Interviewer: We start from a 66-residue minibinder against a K Homology domain-containing protein from Candidatus Pacearchaeota.

The target is: MIRKIDMQHMRYLNLFSKITKINTQHCFIYNGQIIFVVPGSMVSRAIGDNGKNIRRISEVLNRKVKVVMTPDGIKDAEKFISTIIYPAQLKSVEVKDNILIINAGQQNKAMLIGRNKVRLDEMKEIVKSYFGKEVKVV

The starting design is: DLTEKDFKSGRGFLIYYQIMQERAYQDFKDPKVEKFLKLIDKAEKKKDKKKMGEYAYQLYEYLKKQ

This is the structural model for those sequences.
């Protein structure tokens, strides 16, 4: 079954490819930013000298842009989530059965949940997509 | 908070890339941040993982104090 592709996501991916010369099938929205997922060996190239590539993409799309490294399965979940939420921080990630538990600490918990739980809902979708897990923030 | 061990084990390199990206949107460049970024880039080109970790940790600590 061919998955329906959002025309806006296709626009993001095409522009990213044109500017960086990196083809990726993975982008999503988190905290108002368009996040592109690339292999670790390509992160510096995607960013460009002095950030020229991400700044150019951001100017065209009128949205802040971020590049993160593709996770290698659930063992990379803490690193992956940490880079998505930066500059917010987490203390740890624990996986228990079907639940990925983000230990944010009291200081960061509100930032990770976000107004009207918007950031939490975005994180739930990301974690489900990449790891097949539900999310709890503690 | 990330520890010095995290940076020496390579975990801090992912945060370094995020710091680089945040800097790209800043109108004013902090000279100390720019110096650390150049040191890390130089160490990366020499494949000196130890110096990369040390400089990245120092940059991280500097930004925490701001």
């Amino acid at each position: 079954m061919i998955r329906k592709i959002d025309m806006q996501h296709m626009r993001y991916l095409n522009l990213f490819s044109k500017i960086t010369k990196i083809n990726t099938q993975h982008c999503f929205i988190y905290n108002g930013q368009i996040i592109f997922v690339v292999p670790g060996s390509m992160v510096s190239r995607a960013i460009g000298d002095n950030g020229k590539n991400i700044r150019r993409i951001s100017e065209v799309l009128n949205r802040k842009v971020k590049v993160v490294m593709t996770p290698d399965g659930i063992k990379d979940a803490e690193k992956f989530i940490s880079t998505i939420i930066y500059p917010a921080q987490l203390k740890s990630v624990e996986v228990k059965d079907n639940i990925l538990i983000i230990n944010a600490g009291q200081q960061n918990k509100a930032m990770l949940i976000g107004r009207n739980k918007v950031r939490l809902d975005e994180m739930k979708e990301i974690v489900k997509s990449y790891f097949g897990k539900e999310v709890k923030v503690v | 908070d990330l520890t010095e061990k995290d940076f020496k084990s390579g975990r801090g390199f992912l945060i370094y890339y995020q710091i680089m990206q945040e800097r790209a949107y800043q109108d004013f460049k902090d000279p100390k941040v720019e110096k650390f970024l150049k040191l890390i880039d130089k160490a990366e080109k020499k494949k000196d993982k130890k110096k990369m970790g040390e400089y990245a940790y120092q940059l991280y600590e500097y930004l925490k104090k701001q």

How does it sit?

Designer: Its second helix lies across the target's helices and a strand. Binder L14, Y17, Q18, Q21 and Y25 cover a surface that includes target V43, I47, I54 and T83, flanked by salt bridges. All structures and binding changes here come from computer prediction, with nothing measured in a lab.

Interviewer: What do L14F and Q21N do?

Designer: L14 rests against target M69, K79 and T83. Q21 touches target I47, I54, K66 and V67, and hydrogen-bonds to the V67 backbone. The mutant ranks better and becomes the parent. F14 keeps M69 and K79, trading T83 for target D76 and F80, while the shorter N21 preserves the backbone bond. Broader aromatic coverage or a more compact amide could explain the gain.

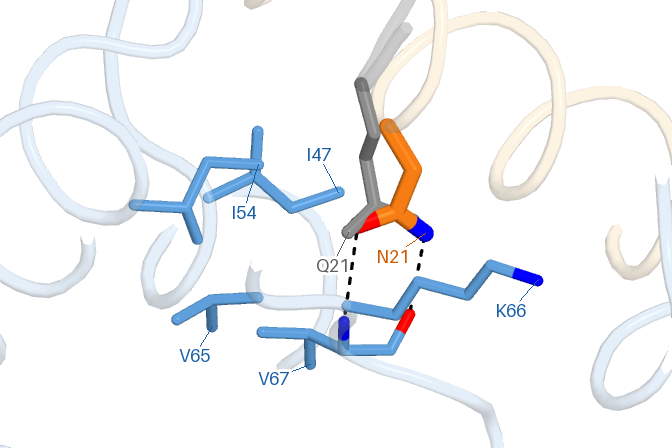
Q21N beside target I47, I54, K66 and V67, with the old side chain gray, the new one orange and target residues blue. Dashes in these pictures mark polar contacts in a single prediction; some don't hold up in repeat predictions, and the text doesn't count them.

Interviewer: And A24D with E44Q?

Designer: A24 nestles against target G51 and I54, and E44, on the third helix, hydrogen-bonds to target S44. The pair is predicted to be very harmful, leaving no reliable binding arrangement. Aspartate probably brings too much bulk and charge to a close fit, though E44Q may contribute.

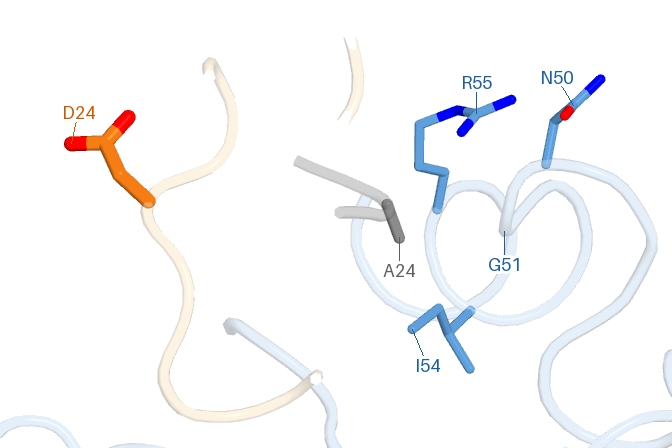
A24D near target G51, I54 and R55.

Interviewer: How about R11E and D41Q?

Designer: R11 now pairs with target D76 but sits near positive K75, and D41 faces the like charge of target D49. Predicted affinity increases, so both are kept. E11 forms a salt bridge with target K79, and Q41 hydrogen-bonds to D49. Better charge matching is plausible, although E11 is now near negative D76 and F14 retains only its K79 contact.

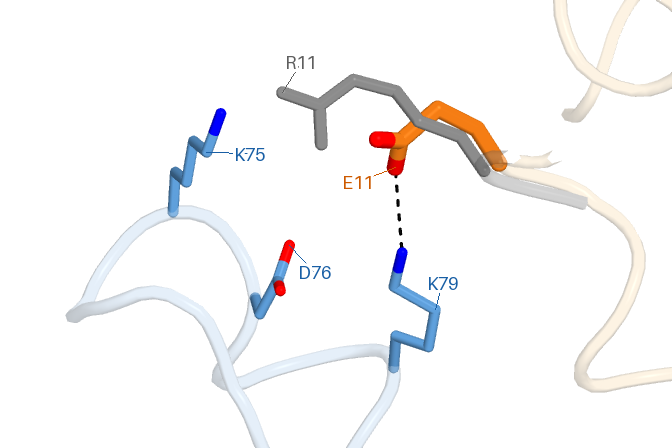
R11E among target K75, D76 and K79.

Interviewer: What happens with F14N and N21Y?

Designer: F14 leans on target K79, and N21 bonds to the target's V67 backbone. This mutant ranks far worse, and its placement is uncertain. Tyrosine is probably too large to take over the amide's bond, while asparagine at 14 gives up a broad nonpolar face.

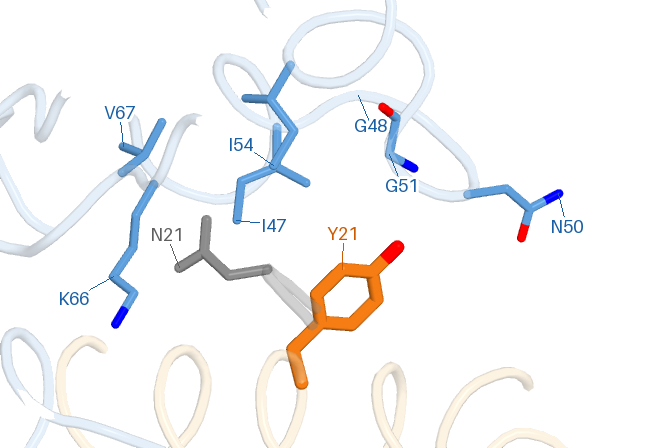
N21Y near target I47, K66 and V67.

Interviewer: What about Y25F with E44H?

Designer: Y25 lies against target I54, R55, S58 and K64 and hydrogen-bonds to the V65 backbone, while E44 bonds to target S44. Predicted affinity decreases sharply, and no dependable pose emerges. Phenylalanine keeps the ring but lacks the hydroxyl, so that backbone bond may matter, but the histidine could be equally responsible.

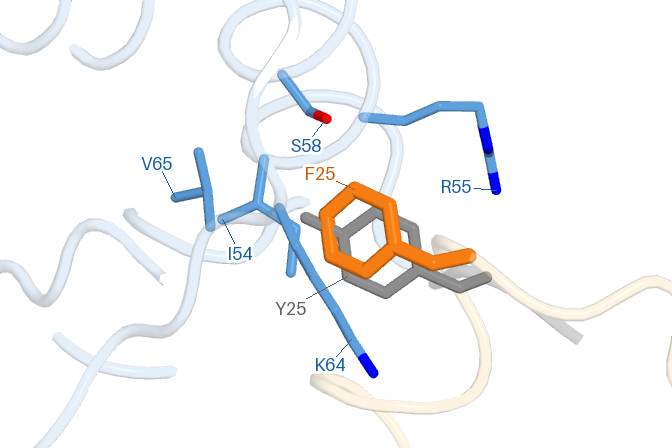
Y25F beside target I54, S58, K64 and V65.

Interviewer: And Q18H with Y25Q?

Designer: Q18 touches target T83 and Y86, and Y25 spans target I54 to K64. The substitutions are predicted to be strongly harmful, with the docking left unresolved. Glutamine at 25 can hydrogen-bond but probably lacks tyrosine's reach and flat surface. The share due to H18 is unknown.

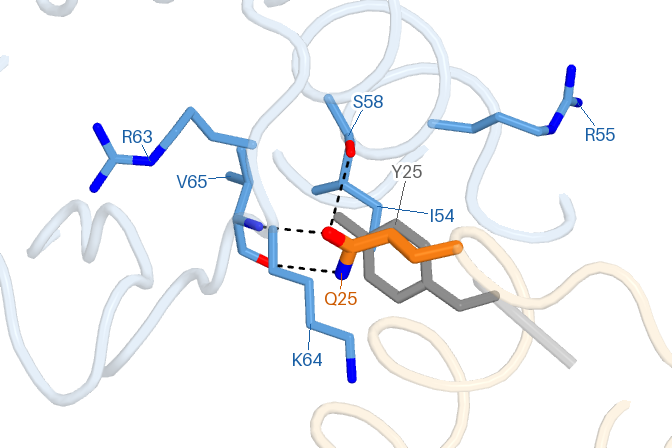
Y25Q near target I54, S58, K64 and V65.

Interviewer: How do E11N and Q18A fare?

Designer: E11 holds the salt bridge to target K79, and Q18 covers target T83 and Y86. The mutant ranks worse. N11 still reaches K79, through a hydrogen bond, and A18 keeps only Y86. Both contacts look like diminished versions of the parent's, which may explain the decline.

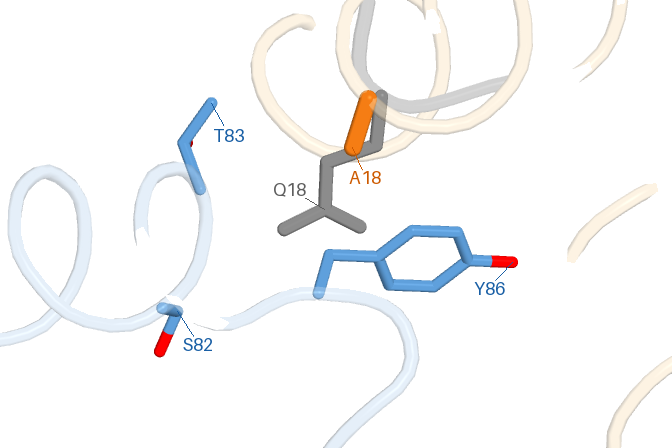
Q18A beside target T83 and Y86.

Interviewer: What of Y17H and E44S?

Designer: Y17 touches target V43 and hydrogen-bonds to the G40 backbone, and E44 bonds to target S44. Predicted affinity decreases greatly. H17 stays against V43 but bonds to target S44 instead of G40, the new serine has no lasting contact, and the E11 salt bridge disappears. Both replacements may be too short for the original partners.

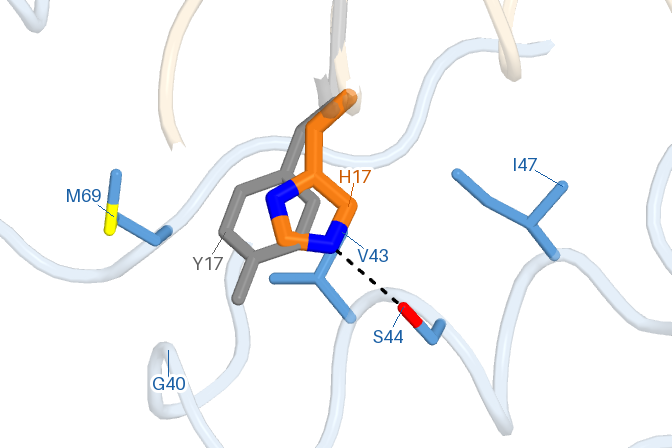
Y17H near target G40, V43 and S44.

Interviewer: Take S9K, F14P, R23Y and Y25N together.

Designer: S9 and R23 have no regular partner on the target, F14 meets target K79, and Y25 bonds to the target's V65 backbone. The mutant ranks much worse and cannot be placed with confidence. Proline tends to disrupt helices, and asparagine removes the ring at 25. Those are the likeliest causes, though four simultaneous substitutions prevent a verdict on any one.

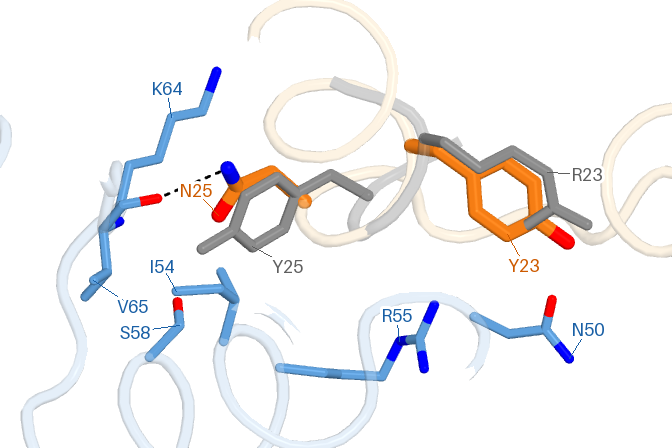
Y25N and R23Y with target N50, I54, K64 and V65.

Interviewer: And E11W with M20Y?

Designer: E11 pairs with target K79, and M20 lies against target S44 and I47. The combination is predicted to be harmful. The binder shifts, W11 touches K79 without a salt bridge, and Y20 merely grazes target N50. A rigid ring at 20 may fit poorly where a flexible chain lay, and the lost charge pair could add to the cost.

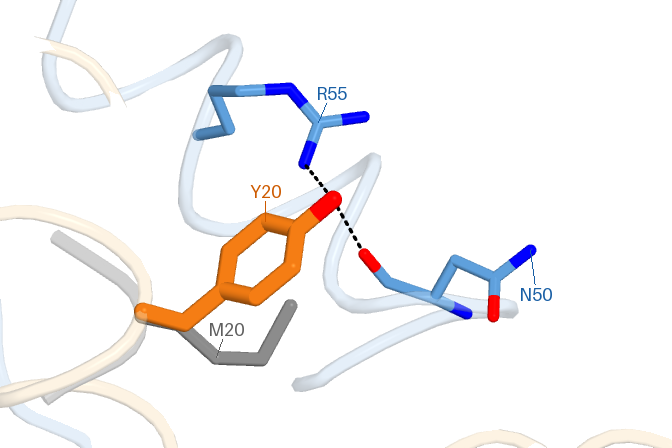
M20Y near target N50 and R55.

Interviewer: What do E44Y and K45R do?

Designer: E44 bonds to target S44, and K45 forms a salt bridge with target D49. Predicted affinity decreases steeply, with no convincing complex. Since arginine preserves the positive charge, suspicion falls more on replacing glutamate with a bulky ring, but that remains an inference.

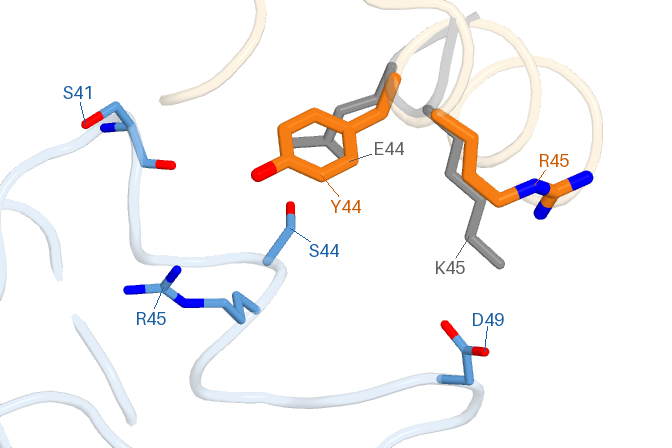
E44Y and K45R near target S44 and D49.

Interviewer: And E44H with K45E?

Designer: These replace the same partners of target S44 and D49. The mutant ranks far worse, again without a trustworthy pose. E45 would put a negative charge beside D49, and H44 may miss the serine bond.

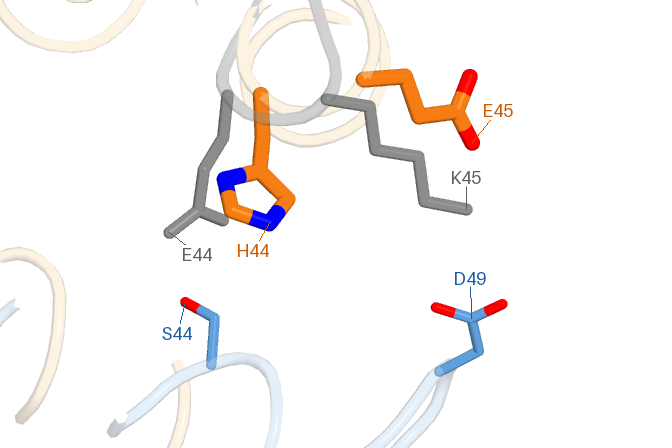
E44H and K45E with target S44 and D49.

Interviewer: What about Q18E and K45Y?

Designer: Q18 sits against target T83 and Y86, and K45 pairs with target D49. This is predicted to be very harmful. E18 keeps both contacts, while Y45 has no consistent partner. The missing salt bridge may matter, as may the cost of partly burying a charge at 18, but the contacts alone don't settle it.

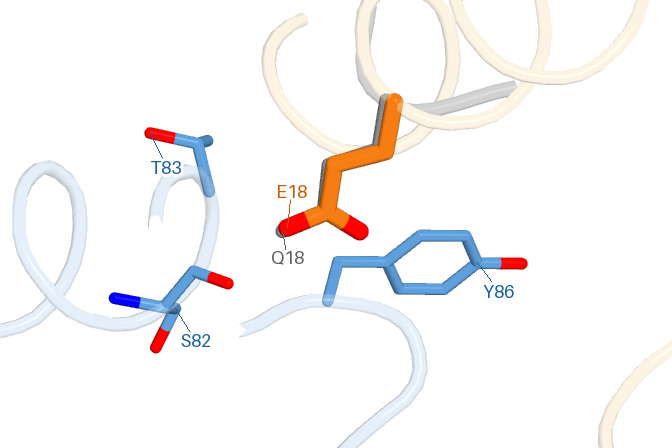
Q18E beside target T83 and Y86.

Interviewer: How do Q18N and A24H compare with the parent?

Designer: Q18 reaches target T83 and Y86, and A24 fits against target G51 and I54. The mutant ranks much worse, and its binding position is unclear. Histidine, like aspartate before it, probably crowds the space alanine occupies. The shorter N18 may also fall short of its partners.

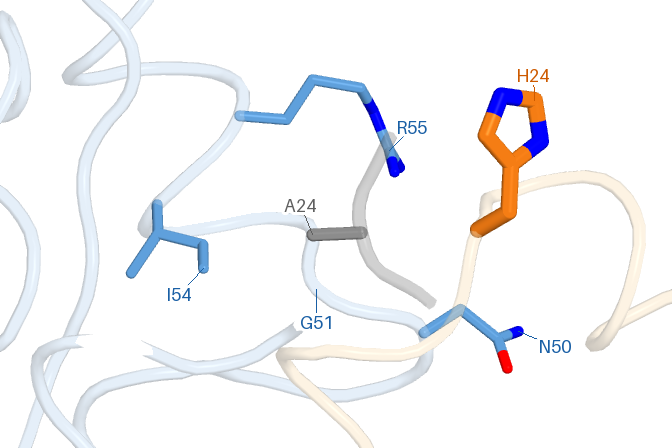
A24H near target G51, I54 and R55.

Interviewer: And I19L with N21L?

Designer: I19 touches target Y86, and N21 bonds to the target's V67 backbone. Predicted affinity decreases by a wide margin, and no pose is well supported. Leucine resembles asparagine in size, but its side chain cannot hydrogen-bond, which could leave that backbone unsatisfied. I19L looks milder but isn't tested alone.

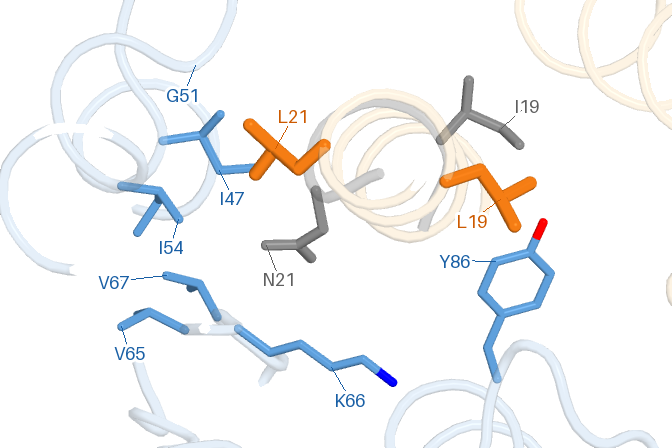
N21L and I19L with target I47, V67 and Y86.

Interviewer: What happens with M20K and E54K?

Designer: M20 contacts target S44 and I47, while E54, on the fourth helix, makes no sustained contact. The pair is predicted to be helpful and joins the parent. K20 keeps both contacts, presumably through its flexible hydrocarbon stem, K54 stays unengaged, and Q41 loses its bond to target D49. The contacts don't explain the gain.

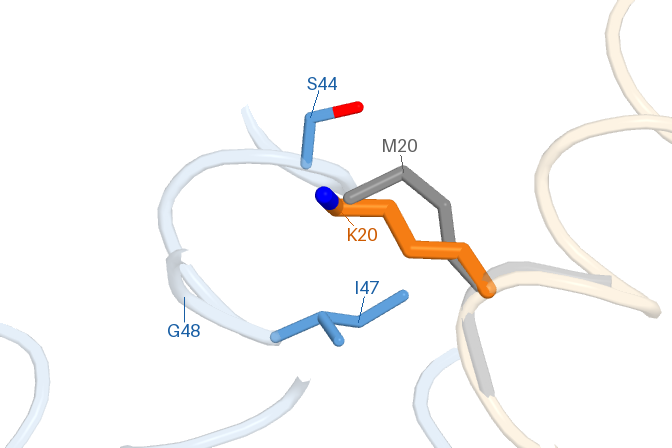
M20K beside target S44 and I47.

Interviewer: And F13N with Y16W?

Designer: F13 has no persistent target contact, and Y16 only brushes target S44. The mutant ranks far worse. The replacements engage the target just as little, and K20 now hydrogen-bonds to S44 instead of simply resting on it. That hardly explains so large a drop. Perhaps the original rings support the binder's own fold.

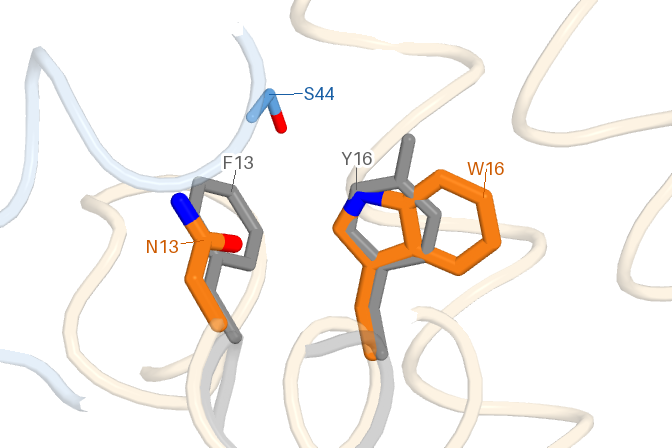
Y16W and F13N with target S44.

Interviewer: What about R23Y, F28G, L37M and L63V?

Designer: R23 just skims target N50, and the other three have no regular target contacts. Predicted affinity increases, and all four are carried forward. Binder Y23, M37 and E34 now gather around N50, Y25 adds a bond to the target's I54 backbone, and Q41 regains target D49. The wider contact patch may outweigh the loss of K45's salt bridge and I19's contact, though no single substitution can take the credit.

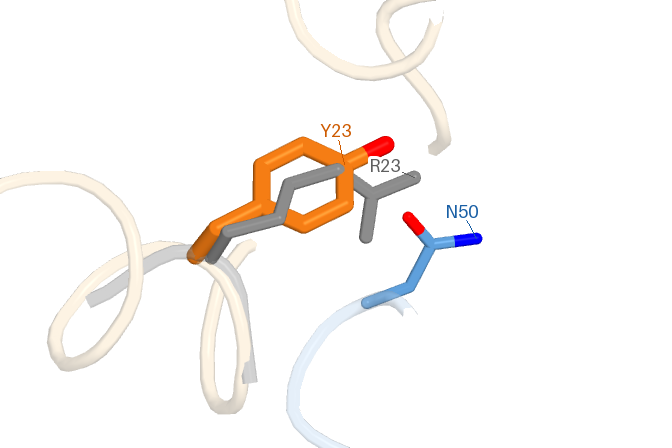
R23Y beside target N50.

Interviewer: Which design comes out best overall?

Designer: That last mutant, which ranks far better than the start and has a confidently predicted interface. It carries R11E, L14F, M20K, Q21N, R23Y, F28G, L37M, D41Q, E54K and L63V.

Its sequence is: DLTEKDFKSGEGFFIYYQIKNEYAYQDGKDPKVEKFMKLIQKAEKKKDKKKMGKYAYQLYEYVKKQ

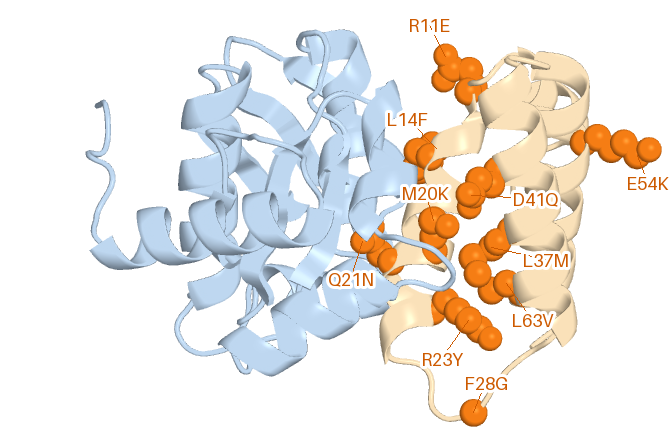
The final complex, with the target pale blue, the binder pale orange and side chains that differ from the start as orange spheres.

Interviewer: So what does this target want from a binder?

Designer: The predictions favor a helix that combines close packing with hydrogen bonds to the target's backbone: Y17 to G40, N21 to V67, and Y25 to I54 and V65. They favor small alanine at 24, neutral glutamine at 18 and a flexible chain at 20. At one end, binder F14 and E11 meet target K79, and at the other, binder E22 pairs with target K64. Binder Y23 and M37 cover target N50, while Q41 and E44 offer polar partners to target D49 and S44.

Because substitutions always come in groups, each preference is tentative. Still, the predictions argue against bulk at 24, losing the amide at 21, replacing the tyrosines at 17 and 25 or the glutamate at 44, proline in the binding helix, and negative charge facing target D49. They also favor keeping the F13 and Y16 pair, despite how little it touches the target.